# A nanobody interface with a Cro/Cl family regulator

The target is a Cro/Cl family transcriptional regulator from Aeromonas.

Target sequence: MKKNDAIQFFGGSNALARALGAAKSTVSEWPEVIPEKFAARIHFVSGEKLDFCLEDYRPEQHETQQAA

Starting nanobody, numbered sequentially along the chain: QVQLVESGGGSVQPGGSLRLSCVVSGYTSGVKDTGWFRQVPGKGLEWVSGIYTGDGDTYYADSVKGRFTISQDNAKNTVYLQMNSLKPEDTAMYYCAAAVLQRRSGGLRLYWGKGTQVTVSS

Folding the sequences together gives this model.
């Protein structure tokens, strides 16, 4: 799950942080691919409107999901 | 493969309290997040609260924060929603839901209970 997709769905980084009960700074520090625990939470809160894919977290994958 | 059964709904006056229970059965080892949604007739579903079964981390919608408390008893596969300081706008059908890992696809899928009615009125 990409951070920008979740931000757009909730209407901004502040709105996303409120939906998760997380601080705005926590969301801003995420890599492009949202950490697995929070990706699962976002899938849940969105009522399955945002997809979760375990393949984003497989060890051998080297896509754009890396943290800087 | 996962079944959810809610209980504890009913009618109360404003300022009252209710405790909802959700018993989760079947393939419970795949459950990631469990929690509550609610729906007023003619409106969409509203997420209320969730708990991550792995570490017990809890989270709430702003509209219920400070009034509702979600908890779990893993020995009983049960999730609870303690609802305090209830308001008429909390009147809704409350649904328990669980996000369950689908091993074939690697995705999560929501499973839903049938709902329990909560009514808050004078």
């Amino acid at each position: 799950m990409k951070k920008n997709d979740a931000i757009q769905f909730f209407g901004g980084s502040n709105a996303l942080a409120r939906a998760l009960g997380a601080a705005k700074s926590t969301v801003s520090e995420w890599p492009e691919v949202i950490p697995e625990k929070f990706a699962a939470r976002i899938h849940f809160v969105s009522g399955e409107k945002l997809d979760f894919c375990l393949e984003d977290y497989r060890p051998e994958q080297h896509e754009t999901q890396q943290a800087a | 493969q996962v079944q959810l059964v809610e209980s504890g709904g009913g009618s109360v006056q404003p300022g009252g309290s209710l405790r909802l229970s959700c018993v989760v059965s079947g393939y419970t080892s795949g459950v990631k997040d469990t929690g509550w949604f609610r729906q007023v007739p003619g409106k969409g579903l509203e997420w209320v609260s969730g708990i991550y079964t792995g570490d017990g981390d809890t989270y709430y919608a702003d509209s219920v924060k400070g009034r509702f408390t979600i908890s779990q008893d893993n020995a009983k596969n049960t999730v609870y929603l303690q609802m305090n300081s209830l308001k008429p706008e909390d009147t809704a059908m409350y649904y328990c839901a669980a996000a369950v890992l689908q091993r074939r696809s690697g995705g999560l899928r929501l499973y839903w209970g049938k709902g329990t009615q909560v009514t808050v009125s004078s």

Every structure and every verdict on binding here comes from prediction, not measurement.

## The binding loops and the target helix

The first variant combines Thr34Ile in CDR1, Tyr59Asn in CDR2 and Leu108Glu in CDR3. Its predicted affinity is far lower than that of the starting design, which remains the reference. Originally, Thr34 grazes target Phe44, Tyr59 covers target Arg41, Phe44 and Val45, and Leu108 nestles against target Ala40, His43 and Phe52. The variant cannot be placed reliably. A carboxylate in leucine's largely nonpolar site is a plausible cost, although the other substitutions may contribute.

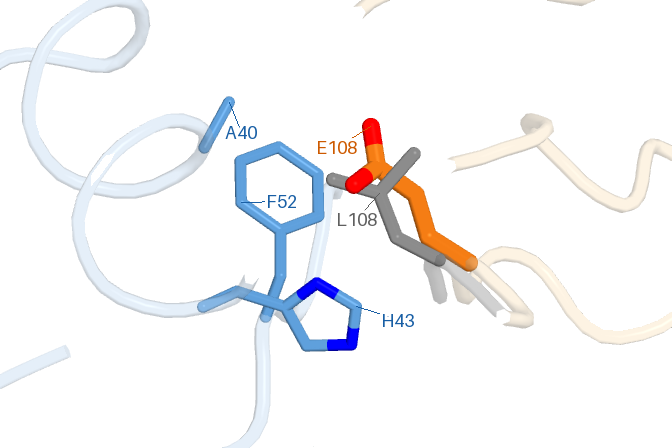
Leu108Glu overlaid on the reference pose, with the old side chain gray, the new one orange and target Ala40, His43 and Phe52 blue. Throughout, dashed lines are the polar contacts of just the one model drawn; the text goes by what most predictions agree on, which may be fewer bonds.

Lys32Tyr, in CDR1, is predicted to be helpful and enters the reference. The lysine has no lasting partner, whereas tyrosine hydrogen-bonds to target Glu36 and lies against target Ala40 and Phe52. A ring with a polar tip appears well suited to this nonpolar patch bordered by an acid.

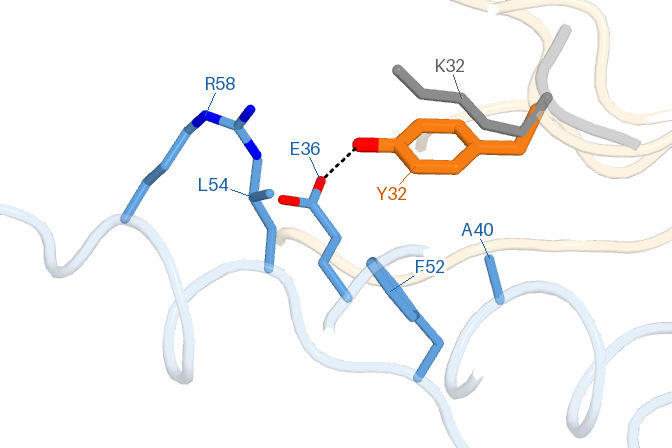
Lys32Tyr beside target Glu36, Ala40 and Phe52.

Pairing Tyr32Ser with Tyr52Met in CDR2 gives what is expected to be a weaker binder. Serine gives up the contacts with target Glu36 and Phe52 and only brushes Ala40, while methionine preserves packing against target Lys37. The lost ring at position 32 is therefore the likelier cause, though neither substitution is tested alone.

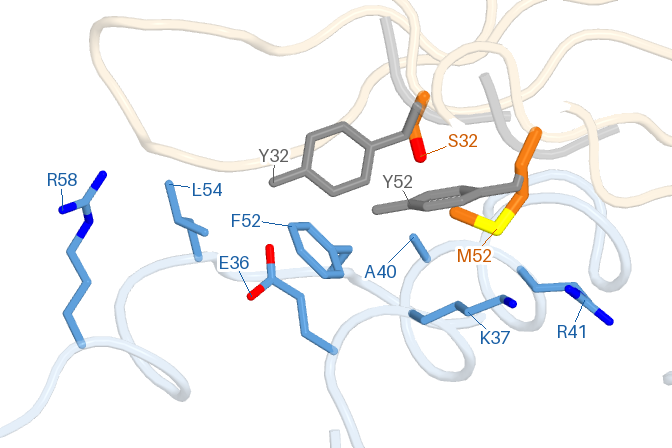
Tyr32Ser and Tyr52Met near target Glu36, Lys37, Ala40 and Phe52.

With Gly35Tyr in CDR1, Asp57Thr in CDR2 and Leu110Val in CDR3, predicted affinity is much lower. In the reference, Gly35 sits just within reach of target Phe44, Asp57 forms salt bridges with target Lys37 and Arg41, and Leu110 rests on target His43, Phe44, Gly47 and Glu48. No dependable model of the new complex emerges, so crowding by tyrosine, the lost charge and valine's shorter reach all remain possible explanations.

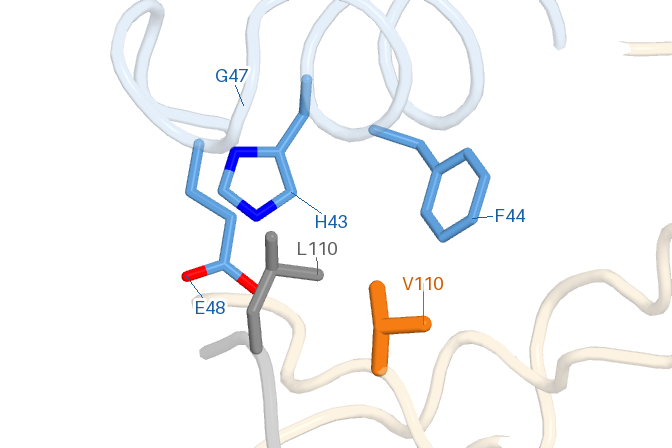
Leu110Val with target His43, Phe44, Gly47 and Glu48.

Asp33Asn, in CDR1, is predicted to be harmless but offers no advantage and is not kept. Asparagine retains the packing against target Phe44 and adds a hydrogen bond to the backbone of target Ala40. The negative charge seems dispensable here, and the new bond may merely repay the cost of shedding water.

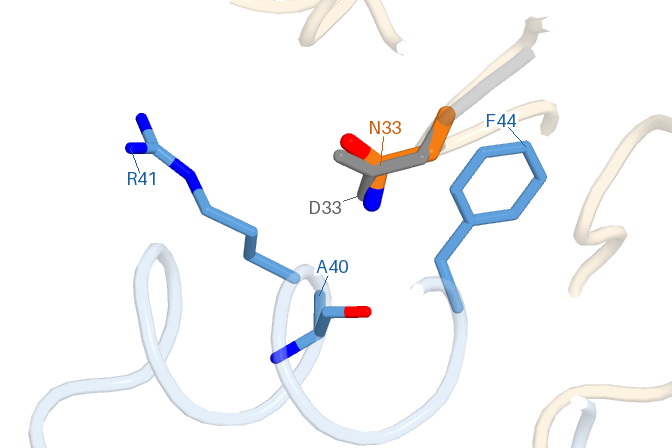
Asp33Asn beside target Ala40, Arg41 and Phe44.

The CDR2 substitution Tyr59Arg lowers predicted affinity. Tyrosine lies against target Arg41 and Val45; arginine still meets Arg41 but loses Val45 and brings like charges together. Repulsion and reduced nonpolar contact probably both count against it.

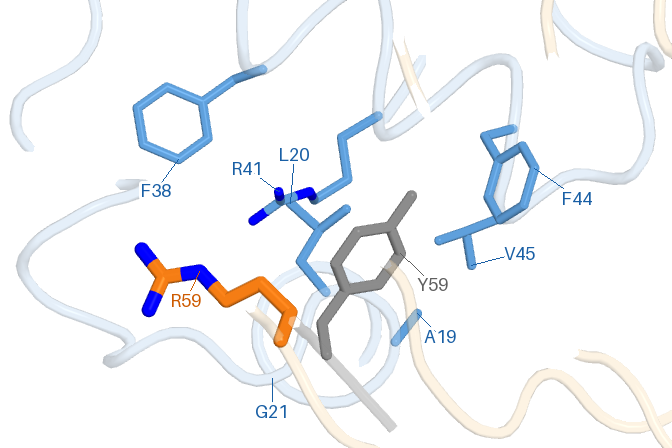
Tyr59Arg near target Arg41, Phe44 and Val45.

## CDR3 and the target's acidic stretch

Gly106Arg and Gly107Arg together yield an expected stronger binder, which becomes the reference. Gly106 offers a main-chain hydrogen bond to target Leu54, and Gly107 scarcely reaches target Phe52. Arg106 keeps that bond, leans on target Leu54 and Glu60, forms a salt bridge with target Glu55 and hydrogen-bonds to the backbone of target Arg58. Arg107 pairs with target Asp51 and contacts target Cys53. Nearby, binder Leu108 gains a main-chain hydrogen bond with target Phe52. Long, positive side chains plausibly complement this acidic stretch, but their separate contributions are unknown.

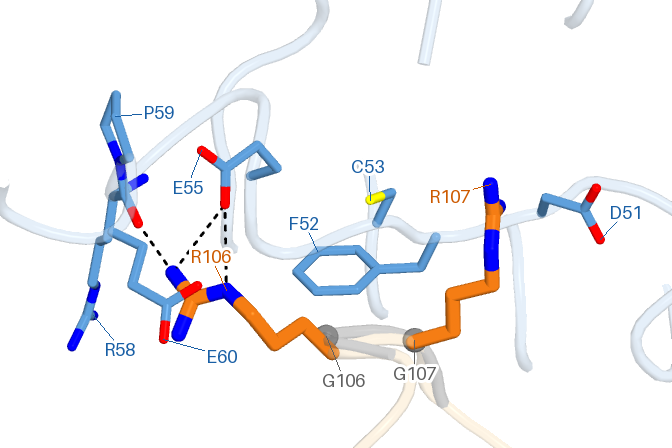
Gly106Arg and Gly107Arg along target Asp51, Cys53, Glu55, Arg58 and Glu60.

## The helix face from Lys37 to Phe44

Combining Asp33Ile and Thr34Ile with Gly50Ser in CDR2 leaves predicted affinity about level, and the reference stands. Ile33 extends the contact with target Phe44 to Ala40 and Arg41, and Ser50 meets Phe44 more fully than glycine does. Position 34 stays marginal. Among other shifts, binder Tyr32 loses its hold on target Glu36 and Ala40, so gains and losses may cancel.

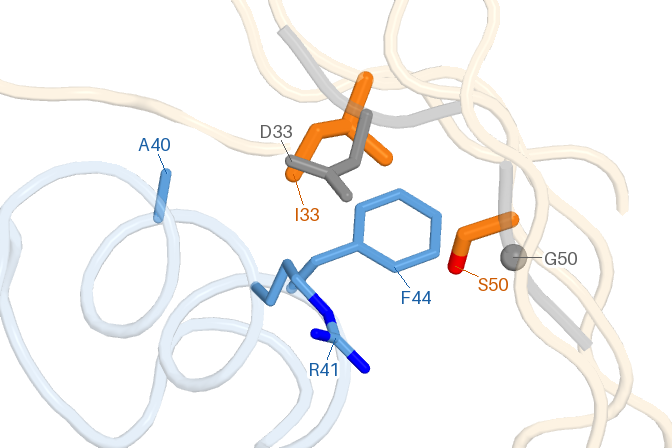
Asp33Ile and Gly50Ser facing target Ala40, Arg41 and Phe44.

Asp55Asn in CDR2, together with Leu108Val, is predicted to be harmful. The neutral amide gives up a salt bridge with target Lys37, and valine keeps leucine's backbone hydrogen bonds but no longer reaches target Ala40. Either loss could matter, and a new salt bridge between binder Arg109 and target Glu48 apparently does not compensate.

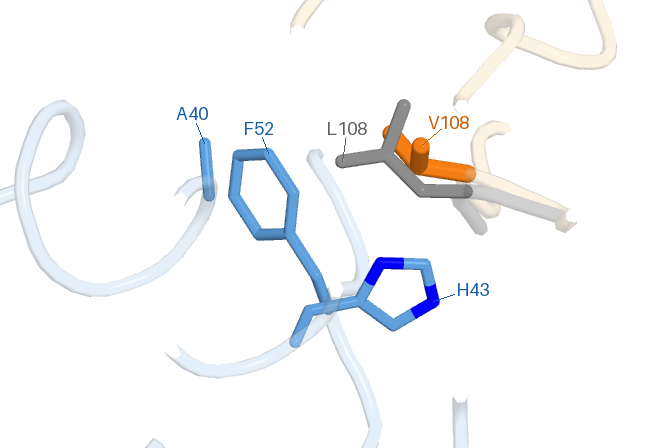
Leu108Val beside target Ala40, His43 and Phe52.

When Asp33Ile and Gly50Ser come with Ala99Ser in CDR3, predicted affinity is higher, and all three pass into the reference. Ile33 again spreads across target Ala40, Arg41 and Phe44, Ser50 closes on Phe44, and binder Tyr32 again lets go of target Glu36 and Ala40. Binder Tyr52 now lies against target Lys37 and Arg41 and hydrogen-bonds to the Lys37 backbone. Ser99, like alanine, only skims target His43 and Phe44. Its own contacts thus do not explain why this combination fares better than the one containing Thr34Ile; an indirect effect on how the loops settle is possible.

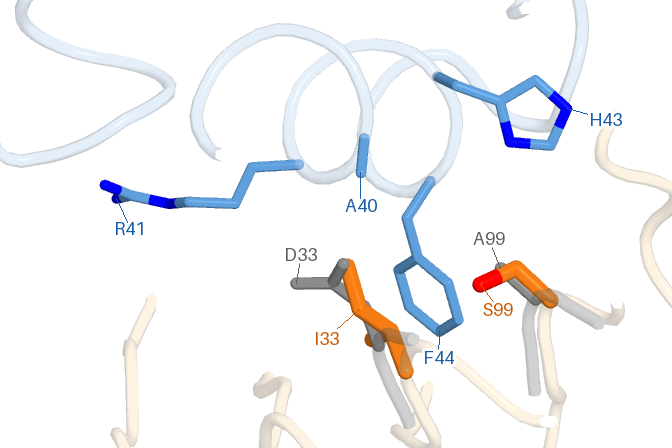
Asp33Ile and Ala99Ser with target Ala40, Arg41, His43 and Phe44.

The Asp57Tyr variant is expected to be a weaker binder. It trades a salt bridge with target Lys37 for a glancing contact with target Arg41, which suggests that charge is worth more than bulk at this CDR2 position.

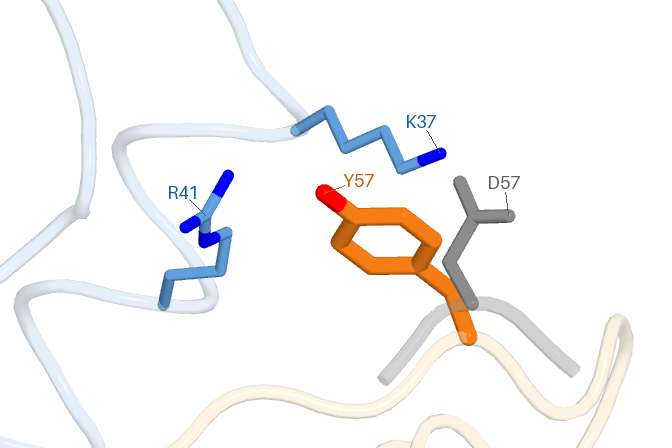
Asp57Tyr near target Lys37 and Arg41.

Thr34Ile with the CDR2 substitution Gly54Ala makes little difference to predicted affinity, and neither is retained. Before and after, position 34 hardly meets target Phe44 and position 54 has no stable partner, consistent with peripheral roles. Binder Tyr59 gains a hydrogen bond to target Lys37, while binder Tyr52 loses its bond to that residue's backbone and its contact with target Arg41.

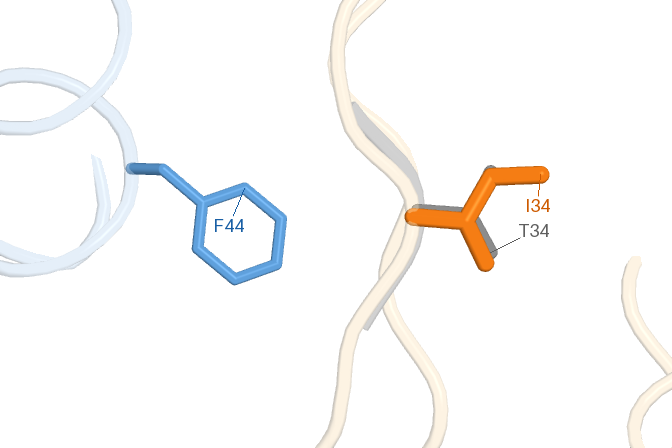
Thr34Ile beside target Phe44.

## CDR3 at target Ala40, His43 and Phe52

The combination of Tyr52Ser, Tyr59Trp and Leu108Tyr is predicted to be very harmful. Ser52 abandons the contacts with target Lys37 and Arg41, while Trp59 rests on Arg41 as tyrosine does. Tyr108 keeps the backbone hydrogen bonds, but its side chain meets target Phe52 and Leu54, leaving Ala40 and His43. The ring may fit leucine's site poorly, though the loss at position 52 could matter as much.

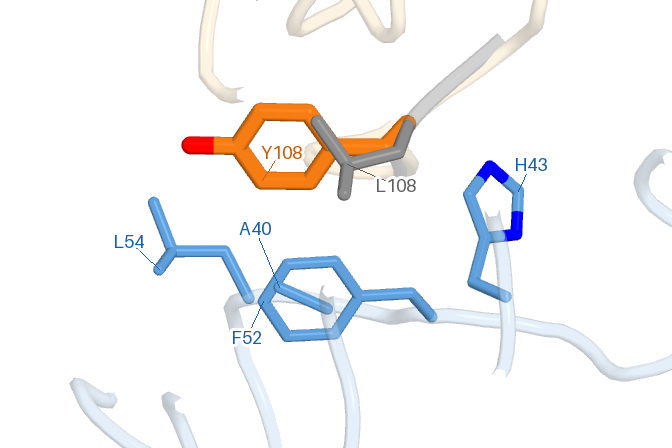
Leu108Tyr among target Ala40, His43, Phe52 and Leu54.

A variant carrying Tyr52Leu, Ser99Val and Leu108Ile has far lower predicted affinity. Leu52 retains target Arg41 but loses Lys37, Val99 presses closer to target Phe44, and Ile108 exchanges packing against target Ala40 and His43 for Leu54. The binder also loses the Asp57 salt bridge, along with the Leu101 contact and Arg106 main-chain bond to target Leu54. Altered side-chain shapes seem to disturb the wider fit, with no single cause identifiable.

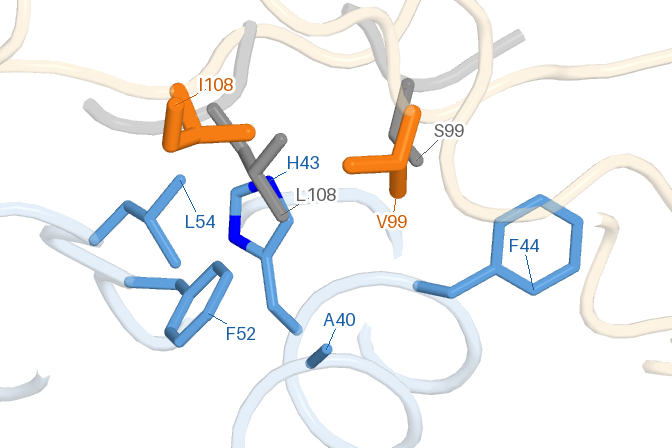
Leu108Ile and Ser99Val near target Ala40, His43, Phe44, Phe52 and Leu54.

Leu108Gly alone is expected to give a much weaker binder. The backbone hydrogen bonds to target His43 and Phe52 survive, but the packing against those residues and Ala40 disappears. New contacts by binder Tyr32 and framework Trp47 do not make up the difference. This isolated substitution argues that the leucine side chain is an anchor, although glycine's flexibility may add to the cost.

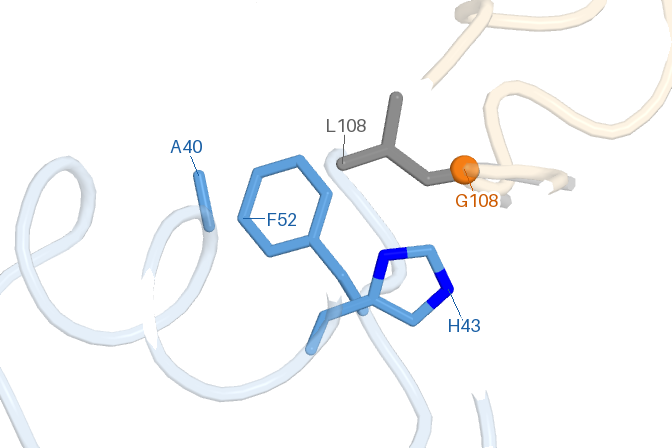
Leu108Gly facing target Ala40, His43 and Phe52.

## The bases of CDR1 and CDR3

Gly35Arg sharply lowers predicted affinity. Glycine makes only faint contact with target Phe44, and the variant has no trustworthy bound arrangement. Taken with the earlier variant containing Gly35Tyr, this suggests that there is little room for a large side chain at the base of CDR1.

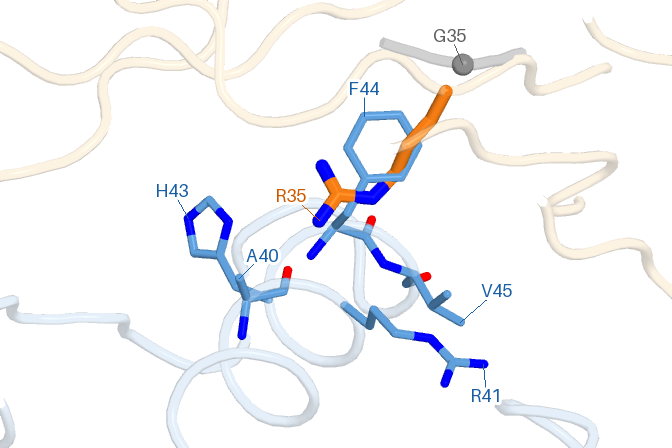
Gly35Arg overlaid on the reference pose near target Ala40, His43 and Phe44.

Ala98Ser and Ser99Arg, at the base of CDR3, are together predicted to be strongly harmful. In the reference, both positions lightly touch target Phe44, and Ser99 also grazes target His43. Arginine may crowd this space, but without a reliable model or separate substitutions that remains conjecture.

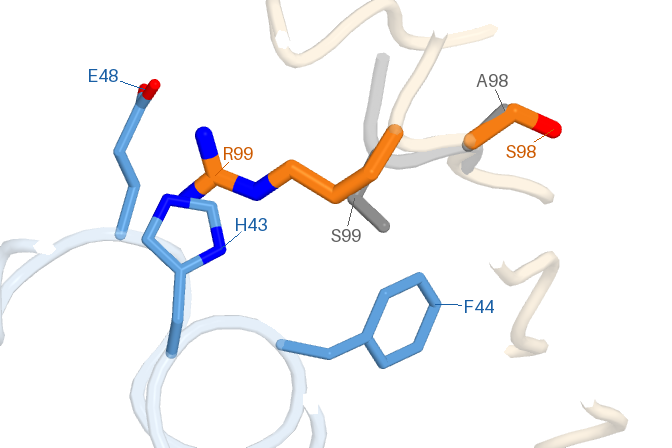
Ala98Ser and Ser99Arg overlaid on the reference pose beside target His43, Phe44 and Glu48.

## The interface as a whole

The best design carries Lys32Tyr, Asp33Ile, Gly50Ser, Ala99Ser, Gly106Arg and Gly107Arg. Its predicted affinity is far higher than that of the starting nanobody, and its interface is modelled with moderate confidence.

Final sequence: QVQLVESGGGSVQPGGSLRLSCVVSGYTSGVYITGWFRQVPGKGLEWVSSIYTGDGDTYYADSVKGRFTISQDNAKNTVYLQMNSLKPEDTAMYYCAASVLQRRSRRLRLYWGKGTQVTVSS

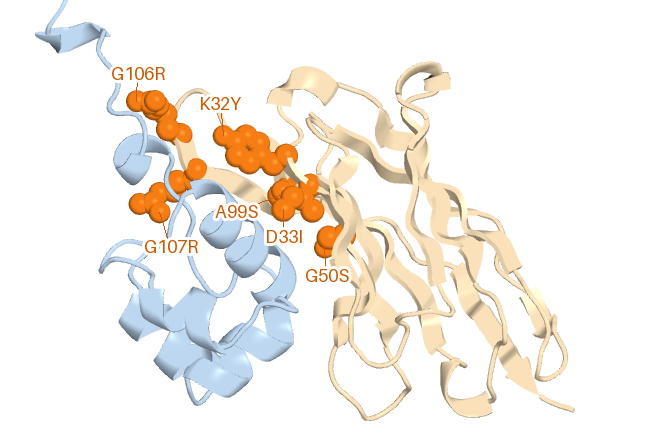
The final complex, with the target pale blue, the binder pale orange and side chains that differ from the start as orange spheres.

The predictions favor a binder that surrounds target Phe44 with mostly nonpolar surface, here supplied by Ile33, Ser50, Ala97 and Leu110 together with framework Phe37 and Trp47. Beside this core they favor leucine at binder position 108, against target Ala40, His43 and Phe52, and tyrosines at binder positions 32, 52 and 59, against target Phe52, Lys37 and Arg41 respectively. At the edges they favor complementary charge: binder Asp55 and Asp57 toward target Lys37, and binder Arg106 and Arg107 toward target Asp51, Glu55 and Glu60. Single substitutions support the choices at positions 32, 57, 59 and 108, while the others rest on combined substitutions or modelled contacts.

The predictions disfavor replacing Leu108, removing the CDR2 acids, setting a positive charge at position 59 beside target Arg41, and putting bulky side chains at position 35 or, less certainly, 99. Small residues near target Phe44 make little contact themselves, but they appear to leave the room that its ring needs.